Design review of a minibinder against a RimI-like acetylase

The target was a ribosomal protein S18 acetylase RimI-like enzyme from Bacteroidota, possibly a single domain of it. The site spanned a helical surface and neighboring strands and loops, and the binder was an 83-residue minibinder. All structures and effects on binding described here were computed predictions, not measurements.

Target sequence: MSEMLFRARAINEADLPALLEIYASTRAEELALVPDWTEAQKRTFVTQQFMAQHQYYQELYKGADLQIIETEQQQAIGRLYVHWQYSPTEVRIMDIAILPPYRGQGLGSKLLEAVLRQGAVLGKSVTIHVEYNNPALHLYERLGFKKIGEFNTVYHLYQWKPDSTS

Starting binder sequence: MESEKEKKARKATEDFAEAGLEFFLEITSQPGISEEELDKKLDEFIDKQAEKIAEAGFEAMVPSVKKDYKLILRELIKAELKQ

Here is the predicted structure of the unmutated complex.
Amino acid sequence: MSEMLFRARAINEADLPALLEIYASTRAEELALVPDWTEAQKRTFVTQQFMAQHQYYQELYKGADLQIIETEQQQAIGRLYVHWQYSPTEVRIMDIAILPPYRGQGLGSKLLEAVLRQGAVLGKSVTIHVEYNNPALHLYERLGFKKIGEFNTVYHLYQWKPDSTS
Amino acid sequence: MESEKEKKARKATEDFAEAGLEFFLEITSQPGISEEELDKKLDEFIDKQAEKIAEAGFEAMVPSVKKDYKLILRELIKAELKQ
């Protein structure tokens, strides 16, 4: 079985439907709180929430690298949003998400490792907020991230540092 | 067909997004603002917006809205202020 190849590229407006699907896949737990909503009501809310987030990132995220992740067949399967200049010493992963059918195949690790390699080239730490109940917490720890804080009792702040031997 | 409740909720969400952009611009015009003052103003802003979301019929979503948008706006503001 050949290994599936993935690539990252900058988003554009034609990607909005795919980006909405990726965003919506991350909202299942919140939508479970409104079981009495119709599917049309749920879609309307998720779409407006996505468009608000998208507008914030597009208008306010200076120097951001907003990427969509594609298969070889150019099928959109995820997003990776990175602020390379979050501070002079720090890279911030603002968002990483993969559609459910493509999770658990090592893609998340490969994406994170690529960011960490570039962080090391820049001589910067890499940070990300991760929900405390996120099943991928052990992945961040295995990659060498360490918890350095909390925000809002919901998010843990994780940090990876490049090797100090250079 | 969109109900009156759905139209009200859509409007409230659109108004929240616009208000968040205005809040961003106001805060980042004060590059000397402390993190403590930023967090205080952000909490007040988010609490007011969550109240409007609840009044529009999205009360069950208030914890999610506070979780996500508070973090997003805070991180965007902090990134802007650090440049």

Each candidate was built on the incumbent, the best design so far, and compared with it. Edited positions always belong to the binder, and the residues they contact belong to the target.

The first candidate changed A to V at position 17 and L to V at position 76. A17 had touched target A52, while L76 lay against Y56, L60, Y61 and M94. Predicted binding was improved, and this became the incumbent. V17 extended its reach to Q55 and Y56, while V76 kept only L60 and Y61. Fuller coverage of the target helix may have helped, though neither edit was tested alone.

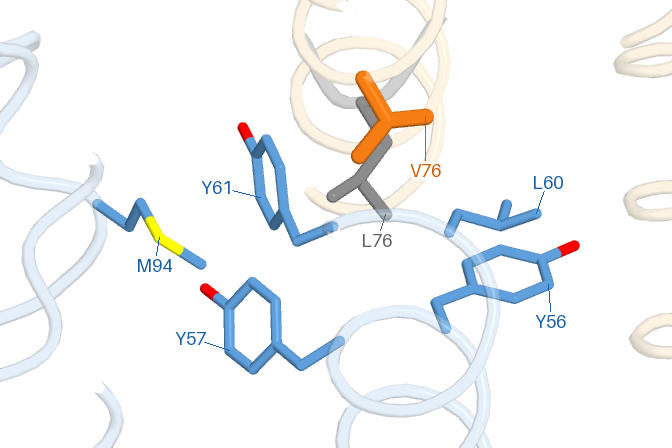
L to V at binder position 76 near target Y56, L60, Y61 and M94, with the old side chain gray, the new one orange and target residues blue. In every panel, a dashed line is a polar contact in that particular model; some don't hold up in repeat predictions, and the text doesn't count them.

Next came K to Y at position 67 and L to W at position 71. K67 had formed a salt bridge with target E131 and rested against V154 and Y155; L71 contacted H129, F151 and Y155. The candidate underperformed severely in silico and had no reliable placement on the target. Losing a positive charge beside E131, or crowding two large rings together, could explain this.

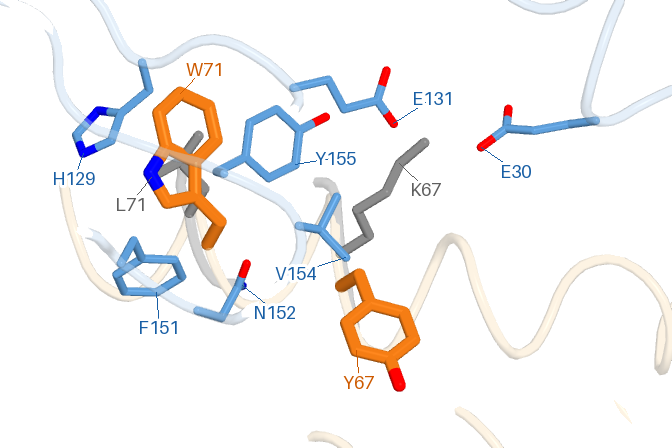
K to Y at position 67 and L to W at position 71, near target E131, F151 and Y155.

Another candidate paired F to L at position 16 with E to V at position 75. F16 had lain against target Y56 and made a backbone hydrogen bond to it. E75 hydrogen-bonded to Y86, formed a salt bridge with R92 and touched H129. The pair was predicted to destabilize the complex greatly, leaving the binding mode uncertain. Valine's side chain cannot accept hydrogen bonds and leucine lacks a ring, so both sites may have suffered.

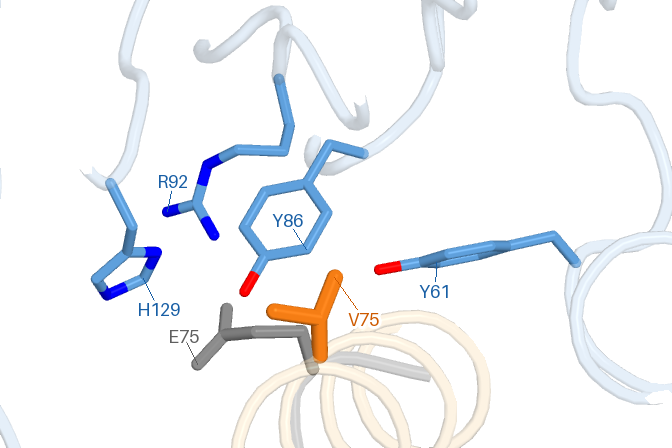
E to V at position 75, overlaid on the earlier pose, with target Y86, R92 and H129.

F to M at position 24 was tried with K to L at position 70. The original residues touched target L60 and F151, respectively. Predicted binding was reduced. Both replacements kept those partners, while binder S64 lost a hydrogen bond to target E30. Flexible methionine may cover L60 less well than a ring, but the contacts gave no clear explanation.

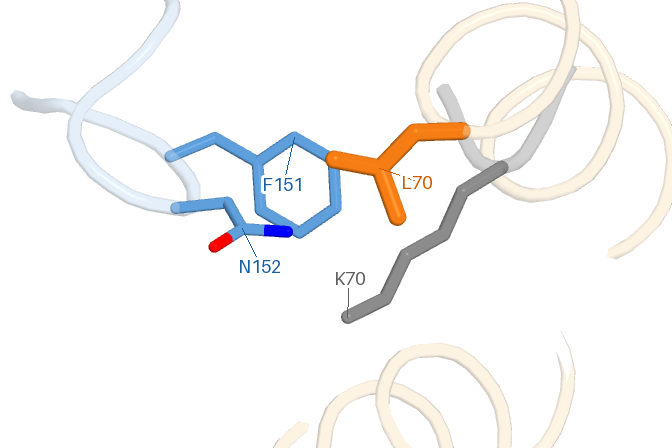
K to L at position 70 beside target F151 and N152.

The following edits were V to A at position 17 and D to A at position 68. V17 had covered target A52, Q55 and Y56. D68 made a salt bridge with R27 and a hydrogen bond to Y155, while sitting near the like charges of E30 and E131. This candidate underperformed in silico. A17 lost Q55, though its backbone bonded to Y56, and A68 only grazed Y23 and Q49. Any relief of charge repulsion apparently failed to offset the lost contacts.

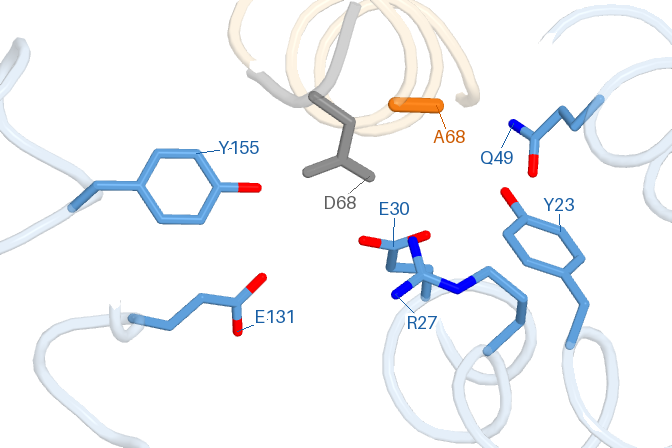
D to A at position 68 among target R27, E30, E131 and Y155.

A to R at position 9 accompanied F to L at position 16. A9 had scarcely reached target T44 and Q48, whereas F16 lay against Y56 with a backbone hydrogen bond. The edits were predicted to destabilize the complex. R9 gained contact with F45 and Q48, but L16 was nearly clear of Y56. The aromatic pairing may have been worth more than arginine's added reach.

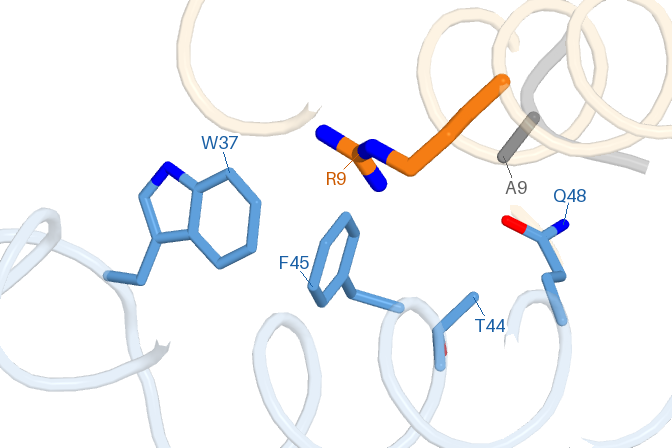
A to R at position 9 near target T44, F45 and Q48.

A further candidate carried A to L at position 60 and K to N at position 70, where the old residues met target W37 and F151, respectively. Predicted binding was essentially unchanged, so the incumbent stayed. The new leucine contacted V34 instead of W37, and N70 still met F151. This suggested that lysine's charge was dispensable at position 70.

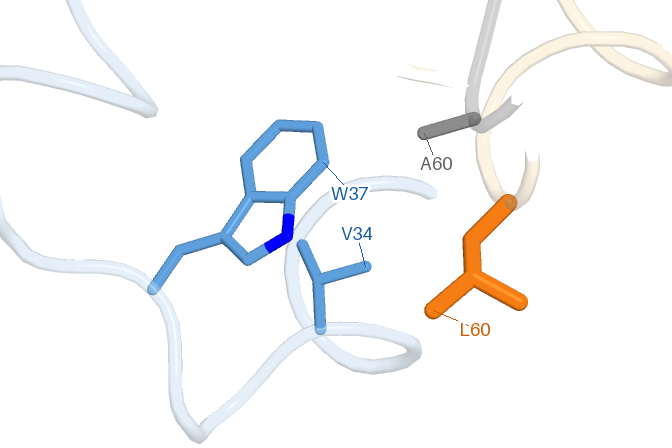
A to L at position 60 beside target V34 and W37.

E to P at position 6 was combined with L to G at position 71. E6 had touched and hydrogen-bonded to target T44, and L71 sat against H129, F151 and Y155. Predicted binding fell sharply, and no dependable pose emerged. Glycine removed the side chain facing that aromatic patch, and both proline and glycine tend to weaken helices, so either edit could have been responsible.

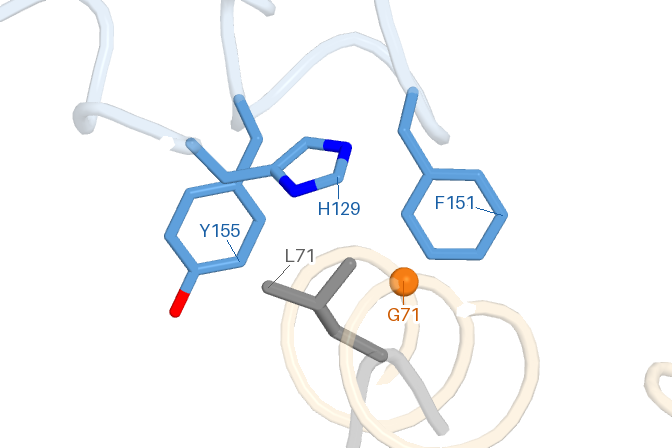
L to G at position 71, overlaid on the earlier pose, with target H129, F151 and Y155.

Then came T to I at position 13 and V to Q at position 76. T13 had contacted target Q48 and A52, and V76 nestled against target L60 and Y61. In silico, the candidate underperformed by a wide margin and could not be placed with confidence. A polar amide was plausibly a poor match for the hydrophobic surface facing position 76, although the isoleucine may have contributed.

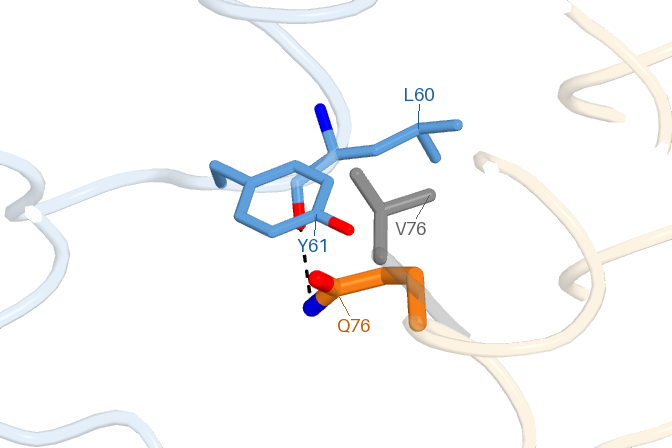
V to Q at position 76 beside target L60 and Y61.

T to L at position 13 was paired with I to F at position 72. T13 had met target Q48 and A52, while I72 lay against Q53, Y56 and Y57. The candidate performed on par with the incumbent in silico and was not kept. L13 retained only Q48, and F72 exchanged Q53 for target Y61. There seemed to be room for a ring among these tyrosines, but no net benefit appeared.

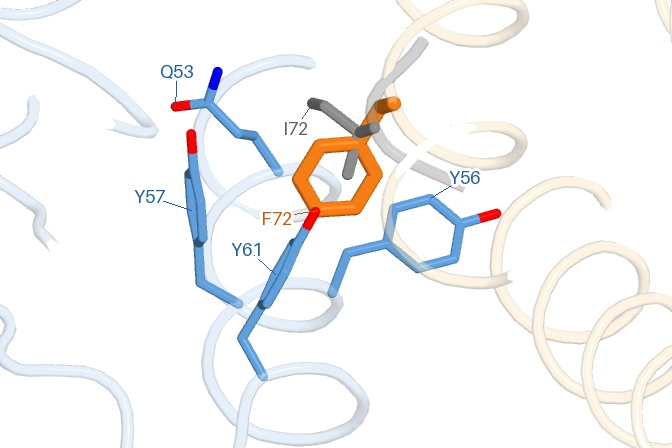
I to F at position 72 among target Q53, Y56, Y57 and Y61.

The next pairing was T to H at position 13 and L to W at position 71. The threonine had touched target Q48 and A52, and the leucine H129, F151 and Y155. Predicted binding stayed about level, and the incumbent remained. H13 met Q48 and Q49, while W71 kept all of leucine's partners. Since tryptophan fitted here, its earlier poor showing more likely arose from the tyrosine at position 67 or from their combination.

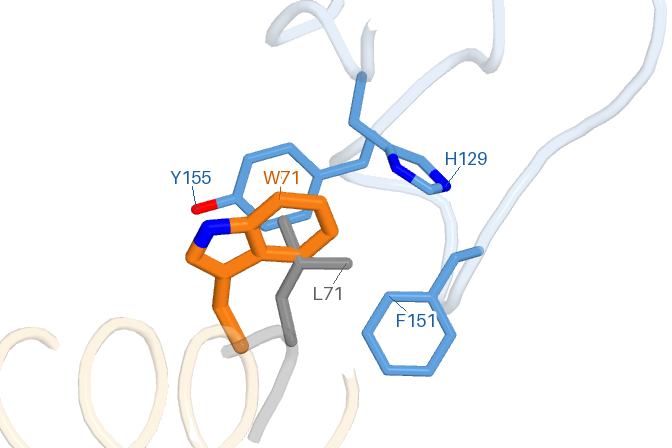
L to W at position 71 against target H129, F151 and Y155.

S to N at position 64 came with D to A at position 68. S64 had hydrogen-bonded to target E30 and Q49, and D68 was linked to R27 and Y155. These edits were predicted to destabilize the complex severely, and the pose was unresolved. The drop exceeded that of the earlier candidate with A68, suggesting that disturbing neighboring polar contacts together was especially costly.

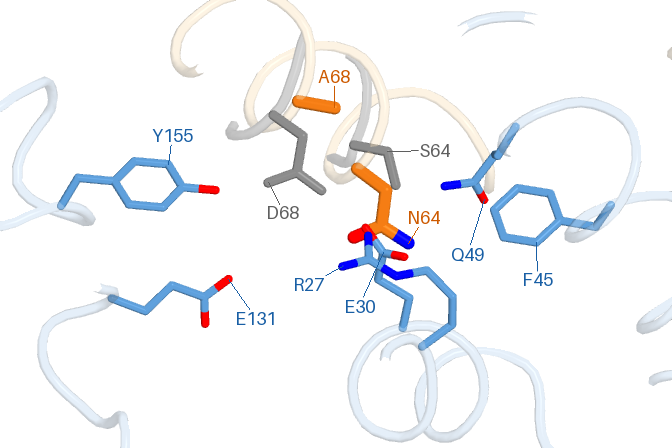
S to N at position 64 and D to A at position 68, overlaid on the earlier pose, with target R27, E30, Q49 and Y155.

Another candidate changed L to A at position 73 and E to R at position 75. L73 had only brushed target L60, while E75 engaged Y86, R92 and H129. Predicted binding was greatly reduced, with no trustworthy arrangement of the two chains. Arginine would put a positive charge beside target R92, a plausible source of repulsion, though losing the leucine could also have weakened the binder's own core.

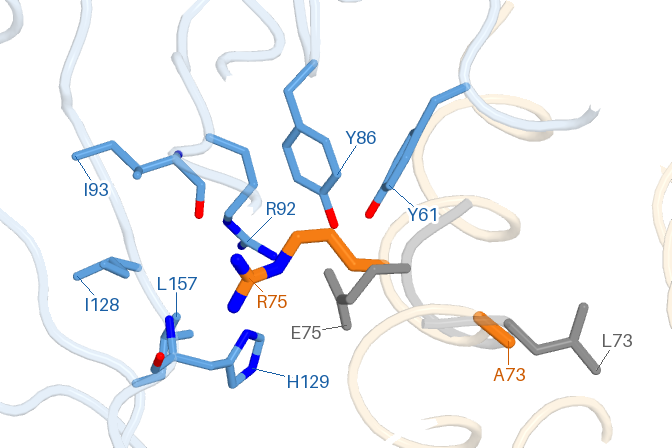
L to A at position 73 and E to R at position 75, overlaid on the earlier pose, with target Y86, R92 and H129.

A to L at position 60 returned, now with K to Q at position 66. A60 had rested against target W37, and K66 made marginal contact with N152. The candidate underperformed heavily in silico and yielded no credible pose. The same leucine had been tolerated before, so suspicion fell on the glutamine or the combination. K66's sparse contacts did not explain so large an effect.

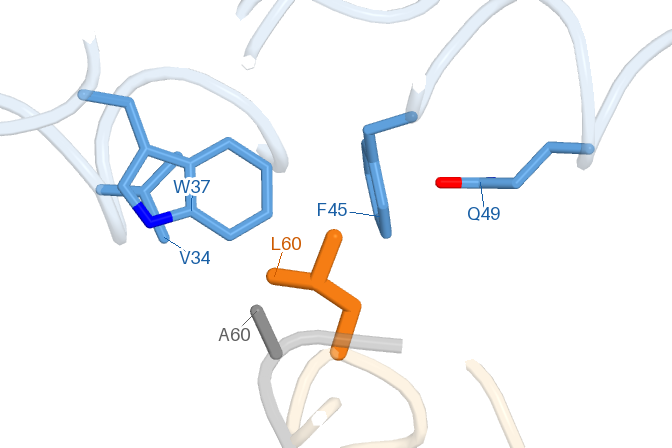
A to L at position 60, overlaid on the earlier pose, with target V34, W37 and F45.

A to G at position 60 was tried with K to F at position 78. A60 had touched target W37, and K78 lay just within reach of Y86. The predicted effect on the complex was neutral, leaving the incumbent in place. G60 only skimmed L33 and V34, and F78 stayed at the fringe of Y86. Both positions appeared peripheral.

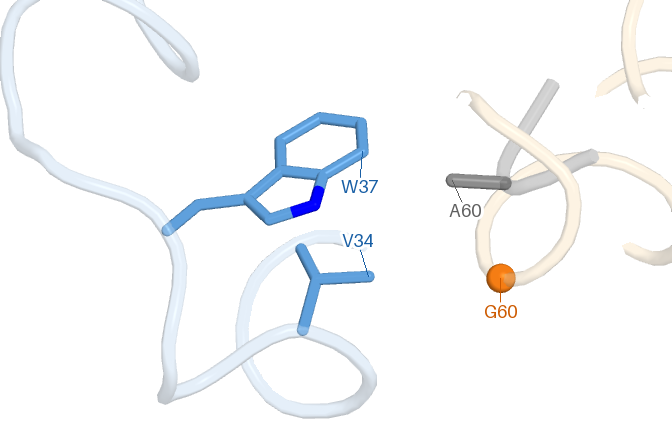
A to G at position 60 near target V34 and W37.

Y to F at position 69 was combined with E to N at position 75. Y69 had hydrogen-bonded to the backbone of target Q49 and contacted Q49, A52, Q53 and Y56. E75 bonded to Y86, paired with R92 and touched H129. The candidate outperformed the incumbent by a large margin in silico and replaced it. F69 kept A52, Q53 and Y56 without the hydrogen bond, and N75 hydrogen-bonded to R92. Both edits may have lowered the cost of burying polar groups. Evidently the salt bridge was not essential, but neither edit could be credited separately.

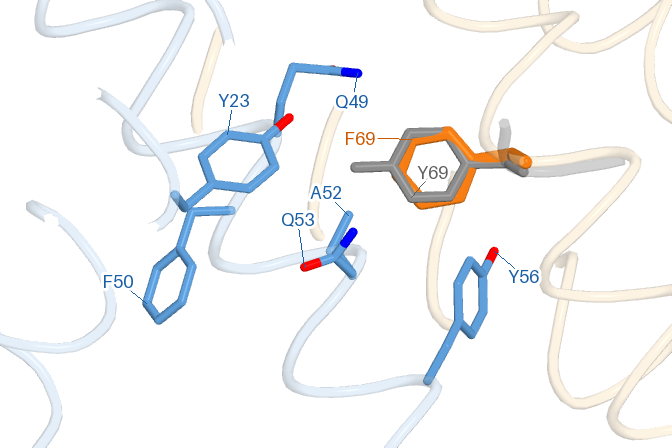
Y to F at position 69 among target Q49, A52, Q53 and Y56.

On that background came F to L at position 16 and V to S at position 17. F16 had lain against target A52 and Y56, and V17 against A52 and Q55. Predicted binding was reduced. L16 kept only the backbone hydrogen bond to Y56, while S17 touched A52 and hydrogen-bonded to Q55. The new polar bond apparently did not compensate for thinner hydrophobic cover.

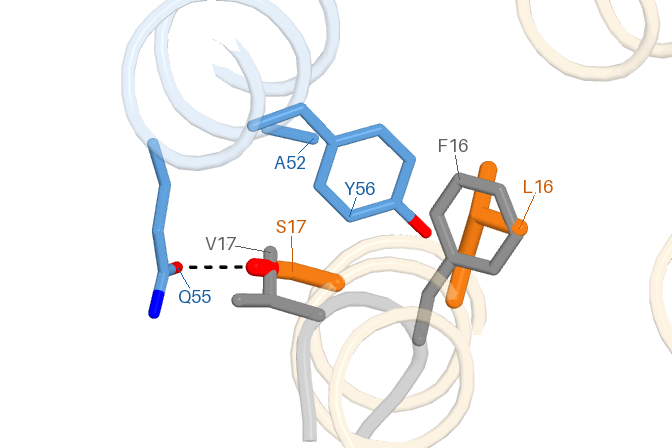
F to L at position 16 and V to S at position 17, beside target A52, Q55 and Y56.

K to E at position 5 was paired with M to Y at position 61. K5 had hardly reached target Q41, and M61 contacted E30, V34 and F45. The edits were predicted to stabilize the complex, and the candidate became the incumbent. E5 had no persistent target contact, while the binder's new Y61 lay against target W37 and F45. Aromatic packing was the likelier cause, though an indirect effect of the charge reversal could not be excluded.

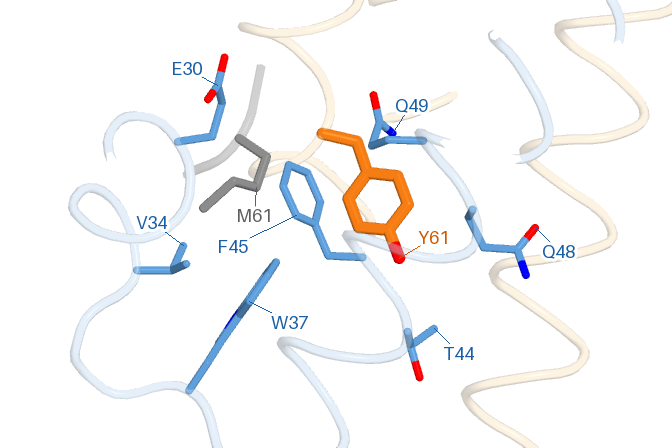
M to Y at position 61 near target E30, V34, W37 and F45.

That design was the best overall, far outperforming the start in silico with a confidently predicted interface. It carried E5, V17, Y61, F69, N75 and V76.

Final binder sequence: MESEEEKKARKATEDFVEAGLEFFLEITSQPGISEEELDKKLDEFIDKQAEKIAEAGFEAYVPSVKKDFKLILRNVIKAELKQ

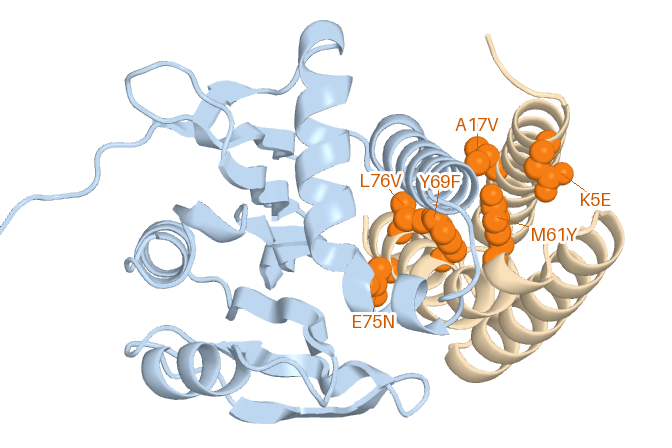
The final complex, with the target pale blue, the binder pale orange and side chains that differ from the start as orange spheres.

Although edits were only tested in pairs, the predictions favored hydrophobic cover of the target helix from A52 to L60, supplied by binder F16, V17, L21, F24, F69 and I72. They also favored a compact nonpolar residue at position 76 against target L60 and Y61, a ring at position 61 against W37 and F45, and leucine or tryptophan at position 71 against H129, F151 and Y155. The preferred polar contacts joined binder K67 to target E30 and E131, D68 to R27 and Y155, S64 to Q49, and a neutral N75 to R92.

The predictions argued against leucine at position 16, alanine at 68, glycine at 71, glutamine at 76, and valine or arginine at 75, and urged caution in replacing S64, K66 or K67. Positions 13, 60, 70 and 78 accepted some substitutions, but offered no predicted gain.